# Tuning an antibody against a Micrococcales response regulator

The target, a response regulator transcription factor from Micrococcales: MARSRFRWAQALLGAGDRNAAEIEAAQALEEAEAMGAAPLAEAVRALGRRGRLDLPGVRRSTTAVLTEREEEVLLLVAQGLTNRQIGERLFISGKTVSVHVSNVLAKLGASGRAEAVSLAHQRGLLEV

The starting antibody Fv: VH: QVQLVQSGAEVKKTGSSVKVSCKASGYNINSRAMHWVRQAPGQALEWMGHFRAFLDVAKYNDKFKGRVTLTVDRSMSTAYMELSSLRSEDTAMYYCKTKIFHDDYWGQGTMVTVSS VL: DIVMTQSPDSLAVSLGERATINCKSSQSLYDSIDKVNDLTWYQQKPGQPPKLLIYWASRRASGVPDRFSGSGSGTDFTLTISSLQAEDVAVYYCQNSLTEPYTFGQGTKVEIK

Predicted starting complex, target first:
């Protein structure tokens, strides 16, 4: 049931029916959490983030989105600046920049700077 | 040169909606949050919300829950603030603003007057 | 929501004298990652958008005269104008810049005595 609802929510979102996709994704998430299906629950949450859906329990959780500072740091990383150069630009230490980079990587699910830059390109952060 | 240019003054009736535009130039609108701030005549500044175009995420002040919609048209480099179900107390100057590093940039403001 | 409370609501100061404006937040504005206090001060003159004066509680924005200084940490902050000039007549606002909603204080009107 939960897996089938997830697939249907994906199809509805692809068809532009955001309201219907939100309803089905919310039910899929509730069912996945109730049965302890953690991988499926995370897949549904990811769909919600990608589709801008308001899902139960997700609204009350801190959203796994970049902060404004983290977006700023990611932009500078993608421009090829070192942590020291970023720190000089932002008036913070290179060590503090390293903390922001680590948080960016965690939030994006990226294994390193190169993957984070690739994700930023896919999402249009670096478009001119 | 970074510049934010807002649409002109509006006169609206109670119960209607208003949509204020803020055209950004001199930077990539996707790279920074666009904030909206209003100020009723003689009153304090009031943060309404912001839109972060990179993630397509809006955050709103709960005071305006359900009445404010923030969007960005990336192709036009333009942010929009729509306020629905207008009331007389929504009469205010509405500003867009952004921050680039440690510099603030504000639009010139859009006066919205709501009358019955 | 973090409540920002300014005092006084209005202040009359003679030219060349010190003006002091206080701002108190209902929660700490300390950012443990950047190790700064995310408290911002704005100046607003009639008919104009607000102008950034101070960020991180104590850093002057570009082009802001040395007579403006900010201090404080945690929940208690102060904007000081060391020698008031005629062009400093304005309303001054503090703002929580730590977390949404980014609330403002009620403002302090500074006038020449």

The site centres on a target helix bearing charged E68, R69, E71 and E72 and hydrophobic L74, L75 and L76. Around it lie V65 and L66, the stretches R89 to H100 and A120 to E127, and their neighbours. Target residues have no prefix, while H: and L: mark the antibody's heavy and light chains, each numbered sequentially.

All structures and binding outcomes here are computational estimates, and none has been measured. Each candidate is made from the baseline, the best design so far, and compared with it.

## 1. H:R52Q and H:H102F

Q: H:R52 forms a salt bridge with E71, hydrogen-bonds to the L66 backbone and touches T67. H:H102 lies against L90 and F91, bonding to the L90 backbone. What do H:R52Q and H:H102F do?

A: The modelled interaction gets much stronger, and this becomes the baseline. Glutamine hydrogen-bonds to E71 and the L66 backbone, while phenylalanine keeps the L90 and F91 contacts without a hydrogen bond. A nonpolar ring probably suits that greasy patch, though either substitution could supply the gain.

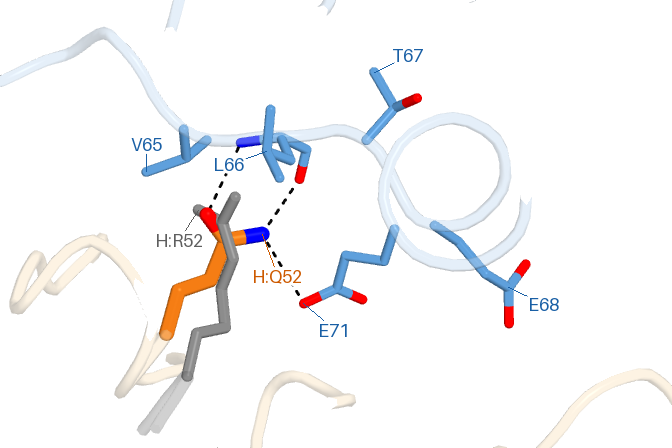
H:R52Q near V65, L66 and E71, with the old side chain gray, the new one orange and target residues blue. These views use one predicted model apiece and draw its polar contacts as dashes; the discussion ignores those that don't recur across predictions.

## 2. H:A58V, H:F101Y and H:F102E

Q: H:A58 has no stable target contact, H:F101 rests against E72, L76 and L90, and H:F102 covers L90 and F91. How do H:A58V, H:F101Y and H:F102E fare?

A: The modelled interface deteriorates sharply, so the baseline stays. Valine reaches R50, but tyrosine loses L76 and glutamate holds neither L90 nor F91. Placing a charge at that hydrophobic patch is a likely cause, although it is not tested alone.

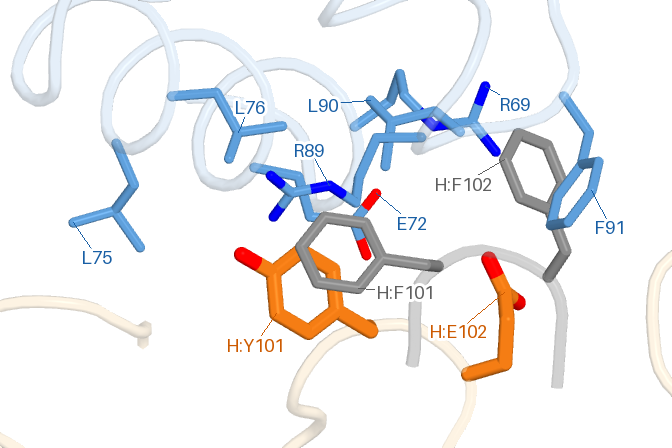
H:F101Y and H:F102E beside E72, L76, L90 and F91.

## 3. H:F101N

Q: H:F101 bonds to E72 through its backbone and lies against E72, L76 and L90. What happens with H:F101N?

A: It is predicted to be damaging and is dropped. The backbone bond survives and H:R32 gains a salt bridge with E72, but the ring's packing disappears. Small, polar asparagine apparently cannot cover the leucines.

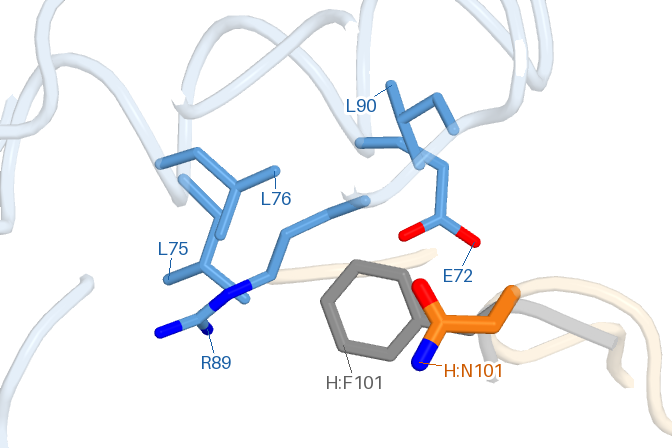
H:F101N with E72, L76 and L90.

## 4. H:L55Q

Q: H:L55 touches V65 and L66. What follows from H:L55Q?

A: The modelled interface improves, and the substitution is carried forward. Glutamine keeps those contacts and adds hydrogen bonds to E71 and the L66 backbone. H:A33 and H:H35 also engage E68, though some neighbouring contacts lapse. The amide plausibly satisfies polar groups that leucine cannot.

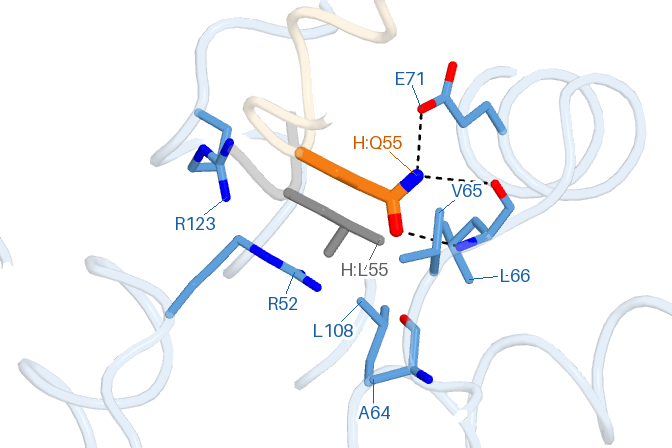
H:L55Q near V65, L66 and E71.

## 5. H:F54W

Q: H:F54 nestles among L66, E71, L74, A120, R123 and L125. How does the larger ring of H:F54W fare?

A: It is predicted to be tolerated, with no clear gain, so phenylalanine stays. Tryptophan gives up L66 and E71 for L108 and a bond to the R123 backbone, while H:Q52 loses its bond to E71. These changes seem to cancel.

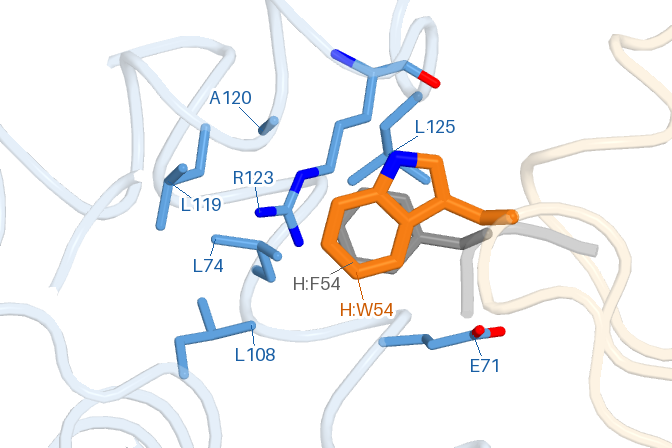
H:F54W among L74, L108, A120, R123 and L125.

## 6. H:N30I, H:V57A and H:D104E

Q: H:N30 only grazes R123, G124 and L125, H:V57 touches V65, and H:D104 has no regular target partner. What comes of H:N30I, H:V57A and H:D104E?

A: Together they are predicted to be advantageous, and all enter the baseline. Isoleucine settles against G124 and L125, alanine retains V65, and glutamate stays unengaged. H:Q55 loses its bond to E71. The new hydrophobic contact is the most visible explanation, but its contribution is not isolated.

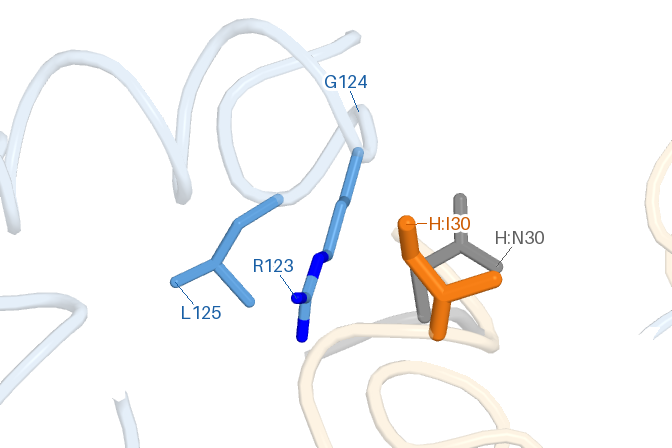
H:N30I beside R123, G124 and L125, with the old binder overlaid on the new pose.

## 7. H:H35Q, H:Q52A and L:Y102S

Q: H:H35 hydrogen-bonds to E68, H:Q52 bonds to E71 and the L66 backbone, and L:Y102 brushes E68. What is the effect of H:H35Q, H:Q52A and L:Y102S?

A: The modelled interaction gets weaker, and none is kept. In a shifted pose, H:Q35 still bonds to E68 but packs less closely, H:A52 makes only glancing contact, and L:S102 has no partner. Losing the H:Q52 hydrogen bonds may be part of the cost.

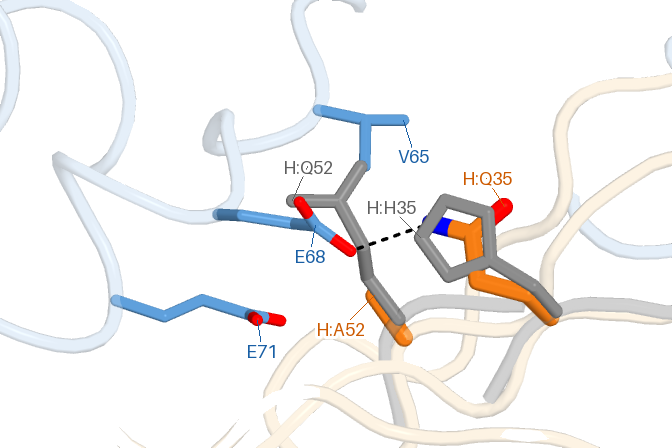
H:Q52A and H:H35Q near V65, E68 and E71, with the old binder overlaid on the new pose.

## 8. H:A53S

Q: H:A53, in CDR-H2, makes no lasting target contact. What does H:A53S change?

A: The modelled interaction is about the same, and the baseline stands. Serine finds no partner either, which probably explains the indifference. A salt bridge appears between H:D56 and R18 without evident benefit.

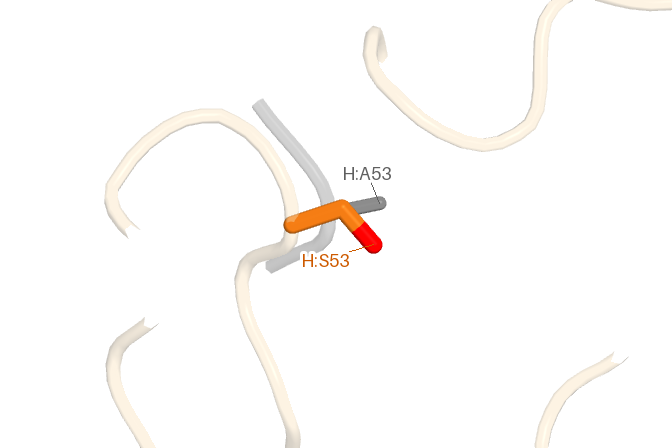
H:A53S, with no target residue near enough to draw.

## 9. H:R32L

Q: H:R32 sits in CDR-H1, lightly touching E72 and L75. How does H:R32L turn out?

A: The modelled interface deteriorates, so arginine remains. Leucine only skims E71 and E72. Despite new contacts elsewhere, H:N28 loses its bonds to the L125 and E127 backbones. Arginine may help position the loop or complement the acidic helix.

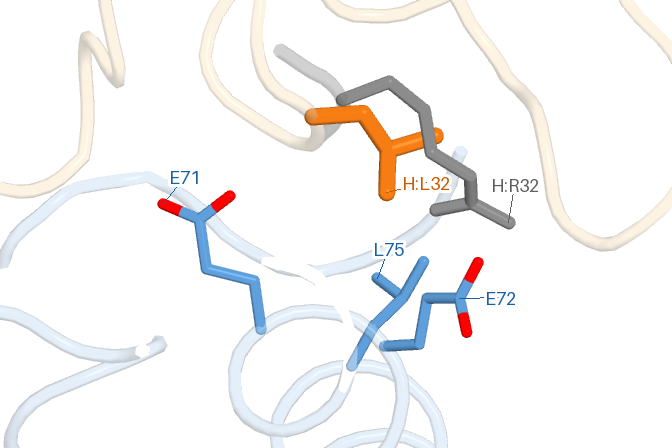
H:R32L beside E71, E72 and L75.

## 10. H:F54S and H:D56E

Q: H:F54 occupies the pocket around L66, L74 and L125, while H:D56 has no consistent contact. What about H:F54S with H:D56E?

A: The pair is predicted to be damaging and is set aside. Serine bonds to E71 and touches L125 but abandons the rest of the pocket, and glutamate gains no partner. H:N28 and H:I30 also lose contacts. A hydrogen bond seems a poor exchange for a buried ring.

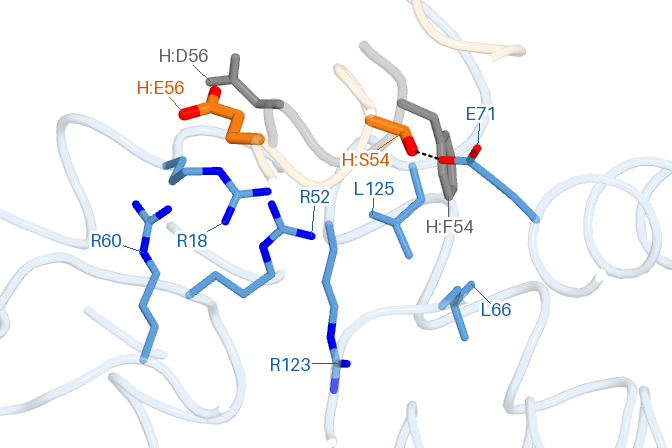
H:F54S and H:D56E with target residues including L66, E71, R123 and L125.

## 11. H:Q52L, H:F54D and H:A57Y

Q: H:Q52 bonds to E71 and the L66 backbone, H:F54 fills the adjacent pocket, and H:A57 meets V65. Where do H:Q52L, H:F54D and H:A57Y lead?

A: The modelled interaction gets far weaker, leaving the baseline unchanged. Tyrosine retains V65, but leucine cannot make glutamine's bonds, and aspartate brings its negative charge near E71. The binder moves and H:N28 loses its hold on the target backbone. Repulsion and a vacated pocket probably both contribute.

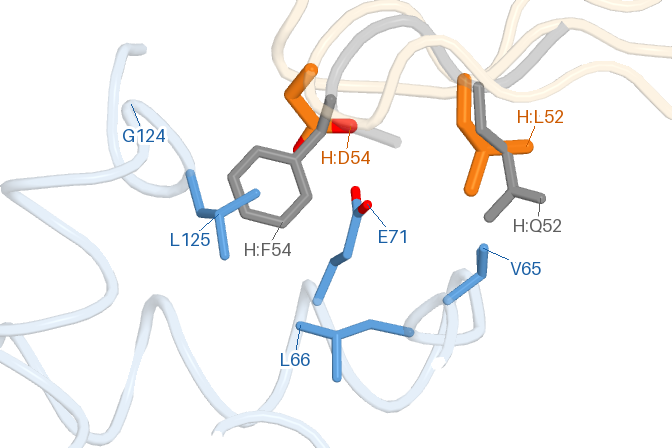
H:F54D and H:Q52L near L66, E71 and L125, with the old binder overlaid on the new pose.

## 12. H:F51N and L:R59M

Q: H:F51 has no persistent target contact, and L:R59 leans on F91. What results from H:F51N and L:R59M?

A: This candidate is predicted to be severely damaging and is discarded. Neither new residue engages the target. The lost F91 contact hardly explains so large a change; H:F51 may support CDR-H2 from within the antibody.

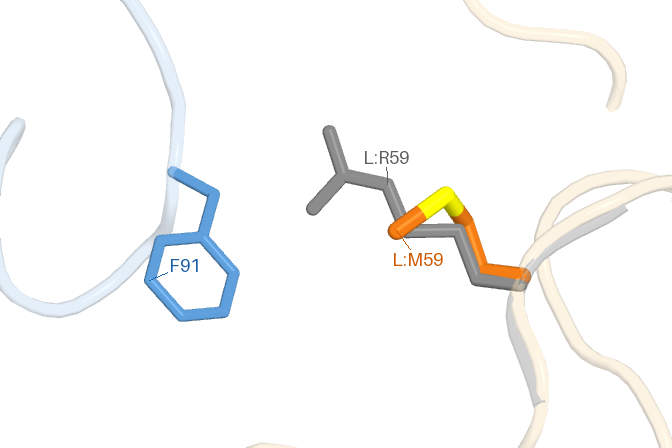
L:R59M beside F91.

## 13. H:H35F, H:K59V and L:D34L

Q: H:H35 bonds to E68, and H:K59 has no settled contact. L:D34 forms a salt bridge with R69, bonds to H100 and touches I92. How do H:H35F, H:K59V and L:D34L perform?

A: The modelled interface deteriorates greatly, and the baseline holds. The binder cannot be placed reliably, so its new contacts are unknown. Removing the polar partners of E68, R69 and H100 is a plausible cause.

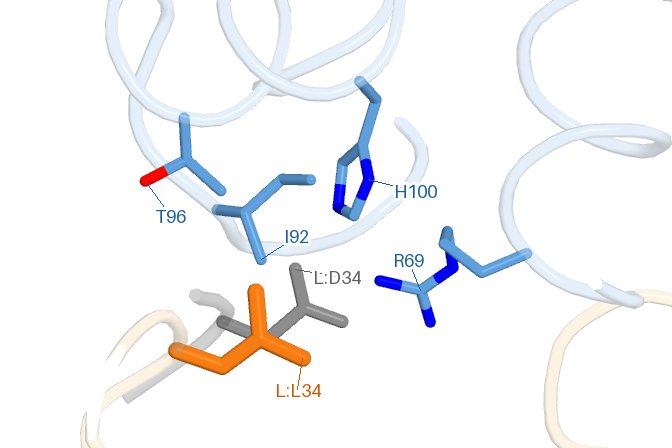
L:D34L near R69, I92 and H100, with the candidate overlaid on the baseline pose.

## 14. L:I33V

Q: L:I33, in CDR-L1, rests against H100. What does shortening it with L:I33V do?

A: The substitution is predicted to be tolerated but is not adopted. Valine loses the H100 contact, while its backbone bonds to T96, apparently an even trade.

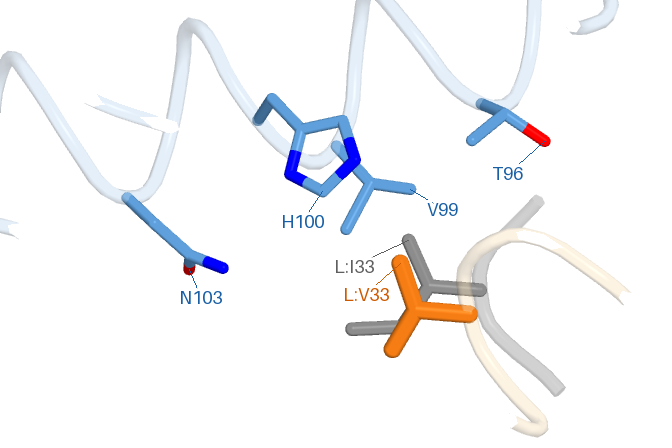
L:I33V with T96, V99, H100 and N103.

## 15. H:I30L, H:A33D and H:D56N

Q: H:I30 contacts G124 and L125, H:A33 sits against E68, and H:D56 lacks a target partner. What happens with H:I30L, H:A33D and H:D56N?

A: The modelled interaction gets weaker, so none is retained. Leucine keeps only G124, asparagine stays unengaged, and aspartate lands near E68 and E71. H:Q52 also loses its bond to E71. Repulsion from the acidic helix is a likely contributor.

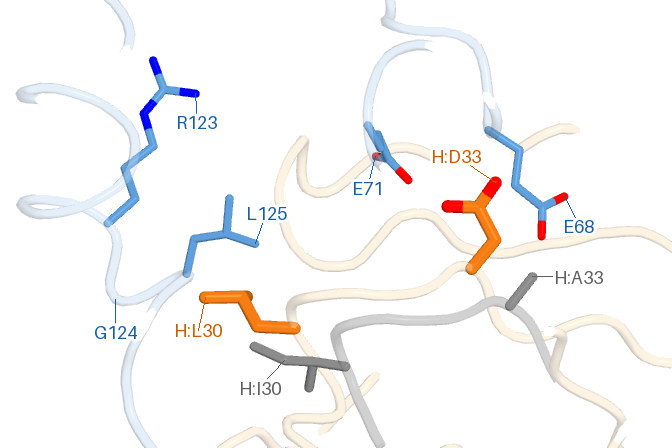
H:I30L and H:A33D near E68, E71, G124 and L125.

## 16. H:S31P

Q: H:S31 makes faint contact with E71 and L125. What is the effect of H:S31P?

A: The modelled interface deteriorates, and serine stays. Proline meets L125, but neighbouring H:I30 loses it. The rigid ring may bend CDR-H1 away from its better fit.

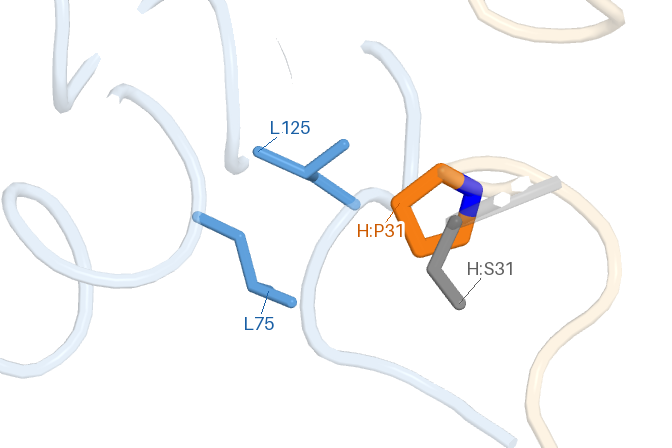
H:S31P beside L75 and L125.

## The resulting design

The best design is candidate 6, which carries H:N30I, H:R52Q, H:L55Q, H:V57A, H:H102F and H:D104E. Its modelled interaction is far stronger than that of the starting antibody, and its interface is predicted with confidence.

Its sequence: VH: QVQLVQSGAEVKKTGSSVKVSCKASGYNIISRAMHWVRQAPGQALEWMGHFQAFQDAAKYNDKFKGRVTLTVDRSMSTAYMELSSLRSEDTAMYYCKTKIFFDEYWGQGTMVTVSS VL: DIVMTQSPDSLAVSLGERATINCKSSQSLYDSIDKVNDLTWYQQKPGQPPKLLIYWASRRASGVPDRFSGSGSGTDFTLTISSLQAEDVAVYYCQNSLTEPYTFGQGTKVEIK

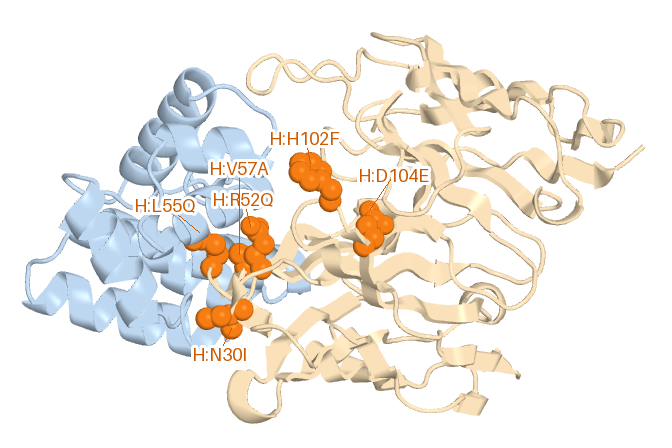
The whole final complex, with the target pale blue, the binder pale orange and side chains that differ from the start as orange spheres.

## What this target wants from a binder

The predictions favor aromatic rings on the hydrophobic surfaces flanking the charged helix. Phenylalanine or tryptophan at H:54 fills the pocket by L74 and L125, H:F101 covers L76 and L90, and H:F102 covers L90 and F91. L:W56 and L:R59 also meet F91, and H:I30 adds nonpolar contact at L125.

Along the helix, they favor matched polar partners: H:H35 for E68, L:D34 for R69 and nearby H100, and glutamines at H:52 and H:55 around L66 and E71. At the target's tail, H:N28 bonds to the backbone and framework residue H:R74 pairs with E127.

They disfavor small polar or acidic replacements for the rings, negative charge near E68 and E71, nonpolar replacements for the polar partners, and proline at H:31. Residues with little direct contact, such as H:R32 and possibly H:F51, also appear worth preserving. Because many substitutions come in groups, the clearest predicted preferences are those tested singly: serine over proline at H:31, arginine over leucine at H:32, glutamine over leucine at H:55, and phenylalanine over asparagine at H:101.